# Designing a nanobody against adenylate cyclase Cya3

The target was adenylate cyclase Cya3 from Roseobacteraceae, possibly a single domain of the protein.

Target sequence: MGWLEVYADRPAEAFGHFEHAMRLSPLDPMNFNNLVGMASAHQISGGYGASADLFLRALMERPSAFWIHRNLAPALLAAGRIDEAEVSKAALLKAYPDMTIRRYKEAMVFSPQALEGFSVYLRKLGIPEE

Starting nanobody, numbered sequentially along the chain like the target: QVQLVESGGGLVQAGGSLRLSCAASGFTYPPVFGYWYRQAPGKEREWVAAILLIDSVTRYADSVKGRFTISRDNAKNTVYLQMNSLKPEDTAVYYCNVRALSRSAGRRSYWGQGTQVTVSA

Structure prediction before any mutation:
Amino acid sequence: MGWLEVYADRPAEAFGHFEHAMRLSPLDPMNFNNLVGMASAHQISGGYGASADLFLRALMERPSAFWIHRNLAPALLAAGRIDEAEVSKAALLKAYPDMTIRRYKEAMVFSPQALEGFSVYLRKLGIPEE
Amino acid sequence: QVQLVESGGGLVQAGGSLRLSCAASGFTYPPVFGYWYRQAPGKEREWVAAILLIDSVTRYADSVKGRFTISRDNAKNTVYLQMNSLKPEDTAVYYCNVRALSRSAGRRSYWGQGTQVTVSA
């Protein structure tokens, strides 16, 4: 339910669903997915600091989820946390040495408007277009 | 109460090695980034090394690449800086900076008091 609102660029509705799910089931083994969903919803709505912190919580739950850096690095930069964004970028490029803006957009299912918004910060971090 | 206790500084001859430690305690939220900075007399504080404590990805300033290694011991909540092939220009007060997870807004950044490293020619 919450992920449908994120994909449809409706972050306010997504917040309610993820927050409710976590309250009902605090020991839910799907807590990782809820953290990522809430982080994504915050990122779309411009809550970049909250988004980054939720993505970091998700990485603590699943350290091998390197794909999170695709969104974490731009969220950190957008939040003004430049030195942290650079470390996250290093982790991103370690996992995906051939990352480009084009590949990022192809791999993600967000709306075109959301993807372009995120891509601005990936570009500022020096991720190439092609 | 968060405390960062730095140790391992001292006087060493050029070409020598030192290992700095930054022991962290009292965190309500887990630390996620570890940093080392240094400041020589009359100069601005400069970044030296960074580590993502979650997965140990590291970054280094160009001036220390290949000579310094940042690492962590999660069981002891400690961040280390191994400094090899020391040069007189490495002389500075070294500061540990640890950033903990924030649940709502901003980051929680903590600094140690610094430890002096002096490298004689």

Every structure and binding effect described here was predicted by computer, and none was measured at the bench.

1. The first variant carried G106->V in the nanobody's CDR3, where the glycine only brushed the target's D53. Predicted affinity was essentially unchanged, and the starting design remained the parent sequence. The valine made no lasting contact with the target, so its extra hydrophobic surface probably had nothing to cover.

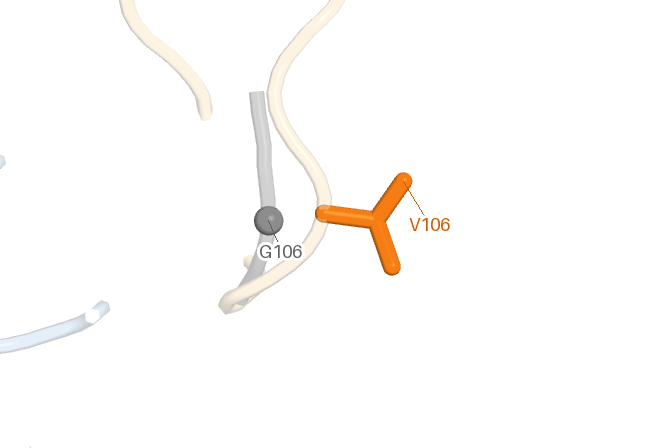
G106->V, with no target residue near enough to draw; in the close-ups, the old side chain is gray, the new one orange and target residues blue. Dashes in these pictures mark polar contacts in a single prediction; a bond that most other predictions lack is treated as absent in the text.

2. I54->Y replaced a CDR2 isoleucine that rested against the target's L59, M60 and P63. The substitution was predicted to weaken binding and was dropped. Tyrosine kept L59 and M60 but lost P63. Elsewhere, the nanobody's L52 settled against target V87 and its S56 formed a hydrogen bond to target K94, suggesting that the loop had shifted to accommodate a ring too large for this patch.

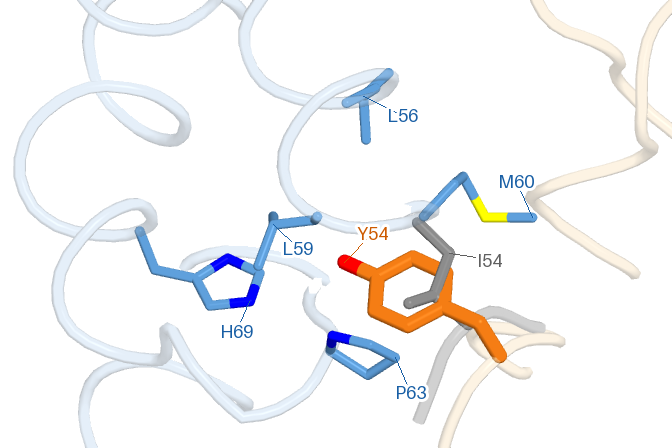
I54->Y beside target residues L56, L59, M60, P63 and H69.

3. L52->H + L101->K altered two leucines. L52, in CDR2, grazed the target's H69, V87 and A91, while L101, in CDR3, lay against its D53, L56 and R57. The variant was far inferior by the score, and the parent sequence was kept. No reliable binding pose emerged. Both substitutions put polar groups near hydrophobic surface, and the lysine may also have been repelled by R57, but their effects could not be separated.

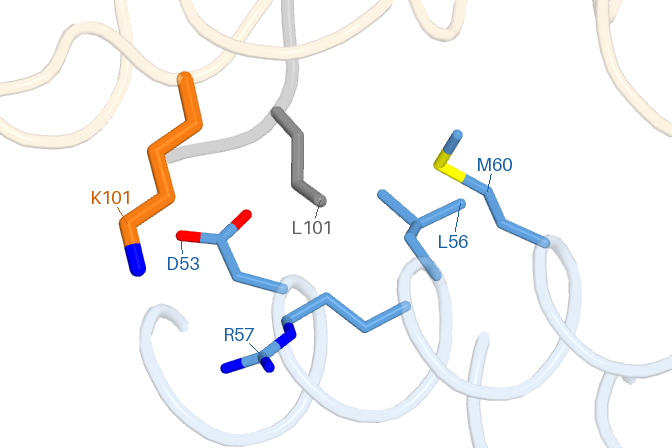
L101->K near target D53, L56, R57 and M60, with the variant laid onto the parent's pose.

4. L101->F changed only the CDR3 leucine that touched the target's D53, L56 and R57. Predicted affinity was lower, so the leucine stayed. Phenylalanine retained those neighbors and also reached M60, which meant that the contacts alone did not explain the loss. A rigid ring may have fitted this helical surface less comfortably than an aliphatic side chain.

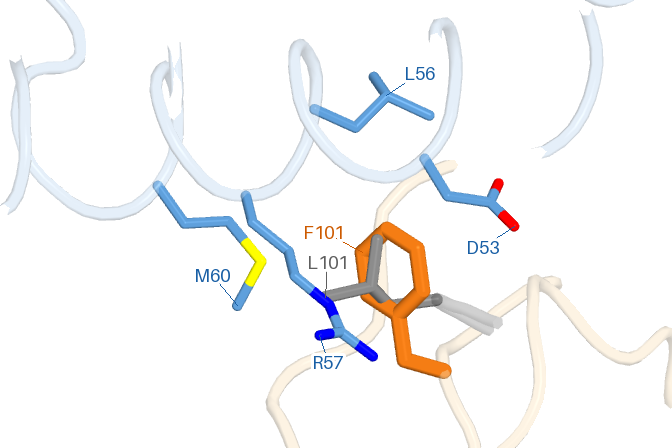
L101->F with target residues D53, L56, R57 and M60.

5. D55->H replaced a CDR2 aspartate that made only glancing contact with the target's F66, H69 and A91. This was predicted to strengthen binding, and the variant became the parent sequence. Histidine nestled against F66 and H69 and formed a hydrogen bond to the latter. A charged carboxylate is costly to bury beside aromatic rings, so a side chain that could be neutral and still hydrogen bond was probably a better match.

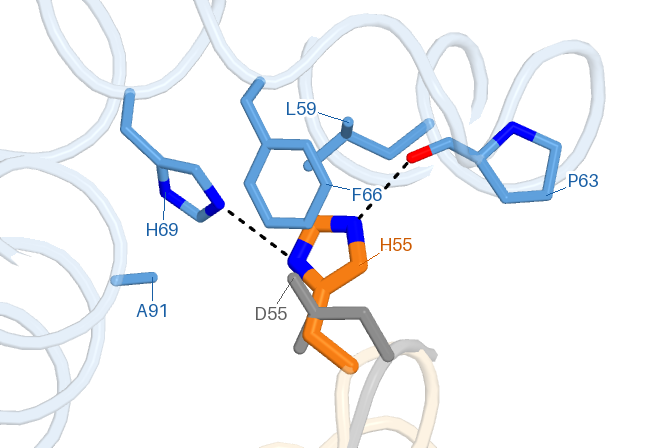
D55->H among target residues L59, P63, F66, H69 and A91.

6. Y35->H changed a CDR1 tyrosine that lay against the target's D83 and made hydrogen bonds to the backbone of D83 and E84. Predicted affinity was much lower, and the substitution was discarded. Histidine still touched D83 but lost the backbone bonds, probably because it was too short to reach. The nanobody's V57 gained contact with target V87, while its R59 lost contact with target A90.

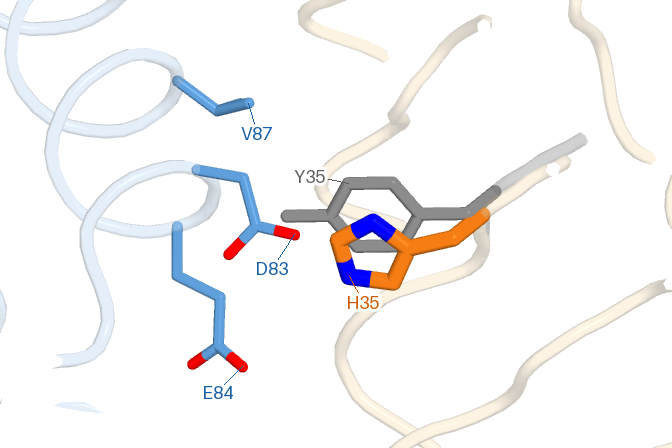
Y35->H next to target D83, E84 and V87.

7. H55->Q + V57->W made two substitutions in CDR2. H55 touched the target's F66 and hydrogen bonded to H69, and V57 sat against its A90 and A91. Together they were predicted to weaken binding greatly, and neither was carried forward. Glutamine touched L59 and F66 and bonded to both H69 and the P63 backbone. Tryptophan left A90 and spread across F66, A91 and K94. Crowding by its large ring was a plausible cause, although this variant alone could not assign the blame.

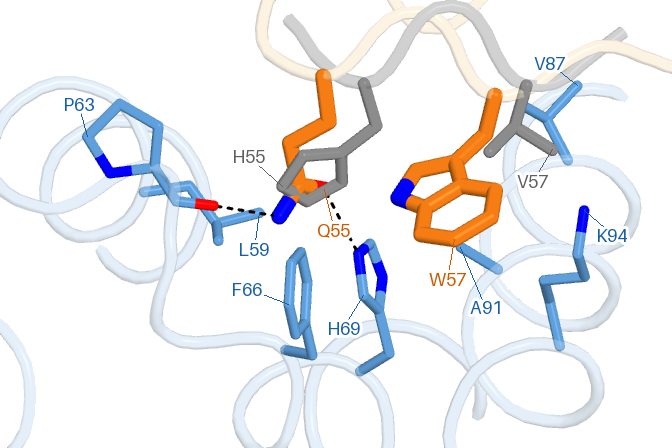
H55->Q + V57->W with target residues including F66, H69, A91 and K94.

8. I54->V trimmed one carbon from the isoleucine that contacted the target's L59, M60 and P63. By the score, the variant was about level with the parent sequence, which stayed in place. Valine gave up L59 but held M60 and P63. Set beside the tyrosine result, this suggested that a compact, branched side chain was enough here.

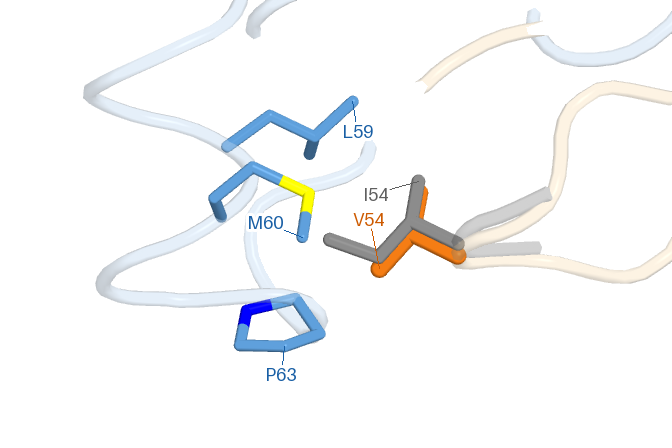
I54->V beside target L59, M60 and P63.

9. Y35->V put a small hydrophobic residue in place of the tyrosine that bonded to the backbone of target D83 and E84. The variant was far inferior by the score and was set aside. The model could not place it on the target with confidence. Valine has neither tyrosine's length nor its hydroxyl, so it presumably could not supply the same anchoring bonds.

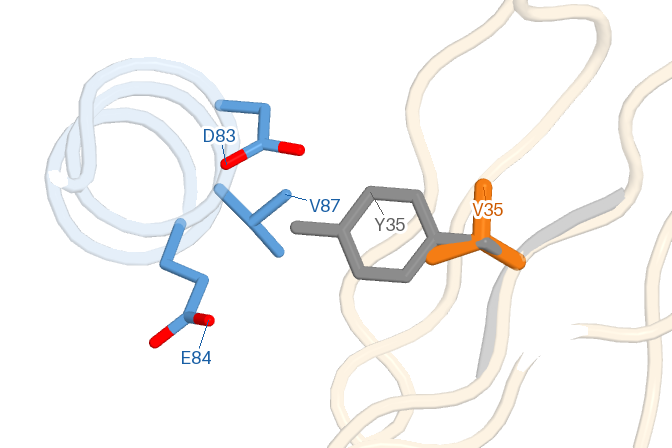
Y35->V near target D83, E84 and V87, with the variant overlaid on the parent's pose.

10. P30->D + I54->V combined substitutions in CDR1 and CDR2. The proline touched the target's M60, and the isoleucine touched L59, M60 and P63. Predicted affinity was higher, and both substitutions joined H55 in the new parent sequence. Aspartate kept the M60 contact and added a salt bridge to target R57, while valine now touched only P63. Since I54->V alone had made little difference in the same parent, the gain probably came from the aspartate and its complementary charge, though cooperation between the two remained possible.

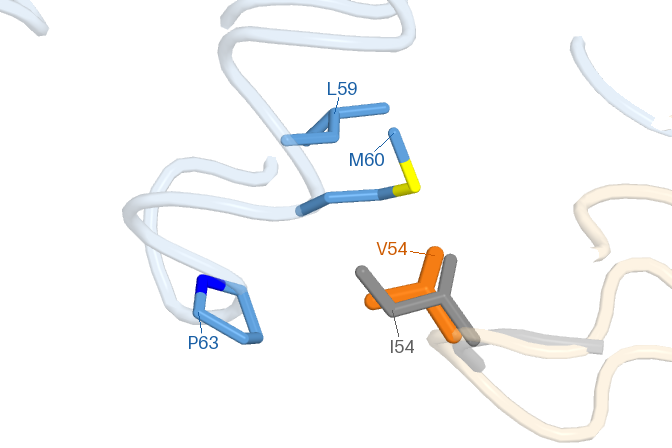
The I54->V substitution of this variant, with target L59, M60 and P63.

11. Y35->R offered a long, positive side chain where tyrosine met the target's D83 and the backbone of D83 and E84. It was predicted to weaken binding sharply, so tyrosine was retained. No dependable pose was found, even though arginine might seem a natural partner for these acidic residues. All three replacements suggested that the site depended on tyrosine's shape and precisely placed hydroxyl. The nanobody's R99 also already paired with both acids.

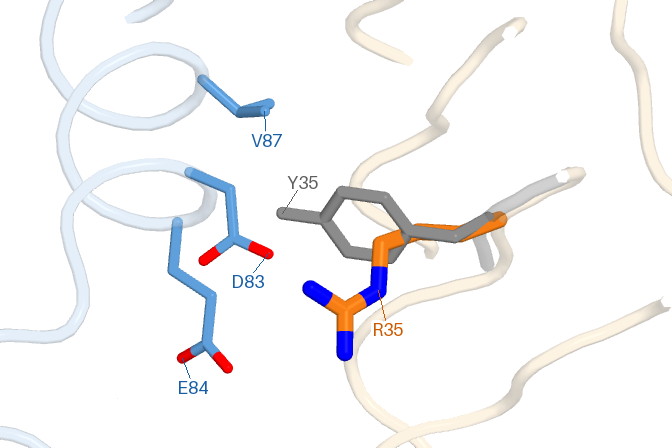
Y35->R near target D83, E84 and V87, with the variant superimposed on the parent's pose.

12. H55->R replaced a histidine that, in the current parent, touched the target's L59, F66 and H69 and hydrogen bonded to H69 and the P63 backbone. Predicted affinity was far lower, and the parent sequence stood. The variant had no convincing modelled position on the target. Arginine was probably too long for the site, and its charge may have been hard to bury, as the original aspartate's seemed to be.

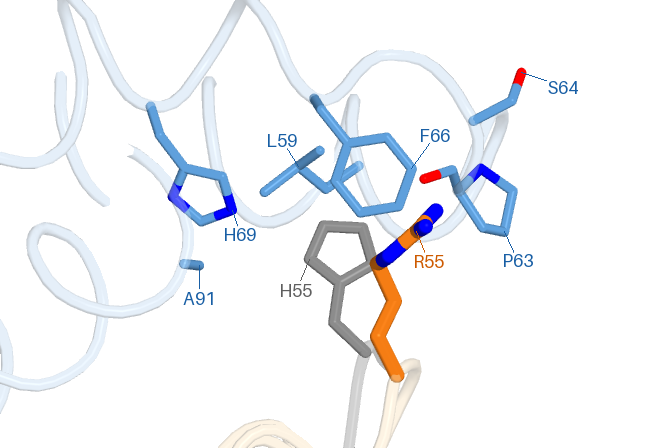
H55->R among target residues including L59, P63, F66 and H69, with the variant laid onto the parent's pose.

13. H55->Q exchanged the same histidine, with its bonds to target H69 and the P63 backbone, for a neutral amide. This variant was superior by the score and became the parent sequence. Glutamine preserved both hydrogen bonds and the contacts with L59 and F66. The nanobody's V54 regained target L59, while the backbone of its S102 lost a hydrogen bond to target R57. These small shifts did not clearly explain the gain, though a flexible amide may have allowed better bonding geometry. The result also pointed to tryptophan as the likely problem in variant 7, with the caveat that the parents differed.

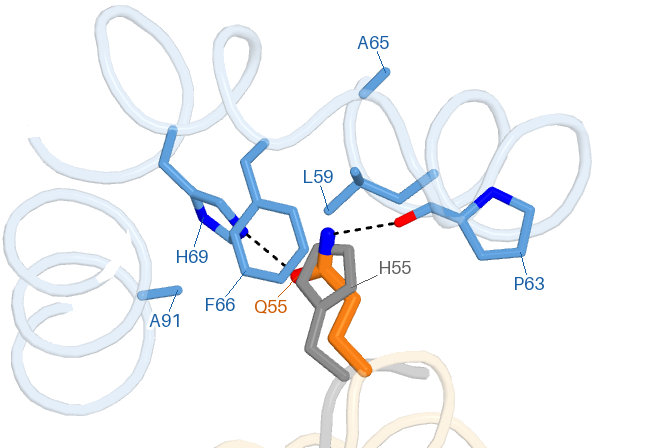
H55->Q with target L59, P63, A65, F66, H69 and A91.

14. L101->V shortened the CDR3 leucine, which now lay against the target's D53 and L56. Predicted affinity hardly moved, and the leucine was kept. Valine held both contacts. In addition, the nanobody's V32 met target M60, and its A105 met target A50 and L54, with no clear net benefit. Position 101 seemed to tolerate a smaller aliphatic residue more readily than a bulky aromatic one.

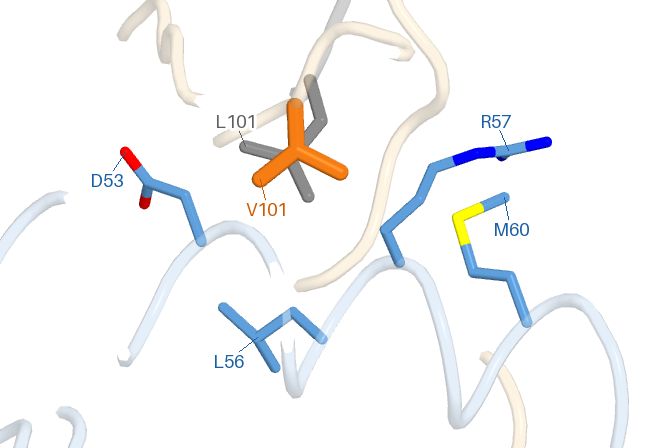
L101->V beside target D53, L56, R57 and M60.

15. R107->E reversed the charge of a CDR3 arginine that touched the target's D53 and R81 and formed a salt bridge with E84, while sitting close to the like charge of R81. The substitution was predicted to leave binding about the same and was not adopted. Glutamate made no persistent contact with the target. Losing the attraction to E84 may have been offset by relief from R81's repulsion, or this position may simply have contributed little.

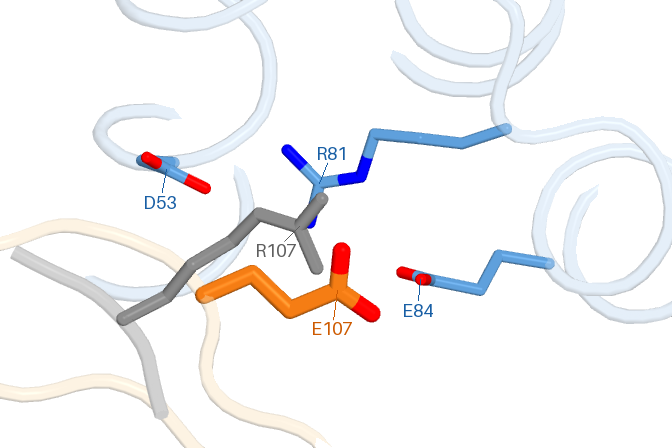
R107->E with target residues D53, R81 and E84.

The best design overall was variant 13, which differed from the start by P30->D + I54->V + D55->Q. Its predicted affinity was much higher than the starting nanobody's, and its interface was modelled with confidence.

Final sequence: QVQLVESGGGLVQAGGSLRLSCAASGFTYDPVFGYWYRQAPGKEREWVAAILLVQSVTRYADSVKGRFTISRDNAKNTVYLQMNSLKPEDTAVYYCNVRALSRSAGRRSYWGQGTQVTVSA

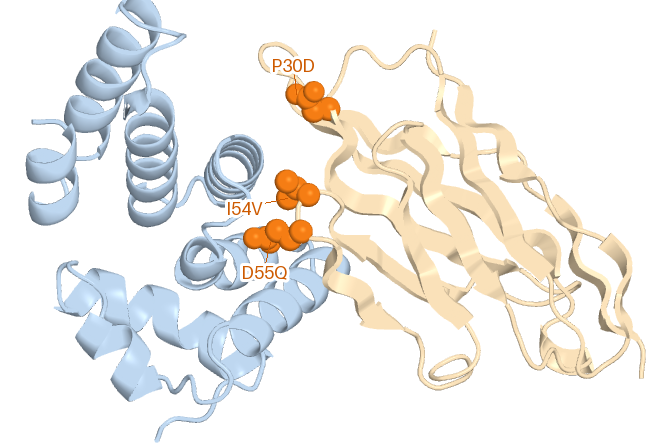
The whole final complex, with the target in pale blue, the nanobody in pale orange and the side chains that differ from the start as orange spheres.

For this target, the predictions favored two sets of well-placed hydrogen bonds. One came from the nanobody's Y35, which reached the backbone of target D83 and E84. The other came from a neutral polar residue at position 55, preferably glutamine, which bonded to target H69 and the P63 backbone beside F66. Several untested nanobody residues also carried the modelled interface: Y37 bonded to target D83, R99 paired with D83 and E84, F33 covered L56, E84 and V87, and R59 lay along E86, V87 and A90.

Around these, the predictions favored modest aliphatic side chains: valine or isoleucine at 54 against target L59 and P63, valine at 57 against A90 and A91, and leucine or valine at 101 against D53 and L56. Aspartate appeared useful at 30, although its salt bridge to target R57 was absent from the final model, while the substitutions at 106 and 107 mattered little. The changes to avoid, by these predictions, were replacing Y35, placing a charge at 55, and adding large aromatic rings at 54, 101 and probably 57.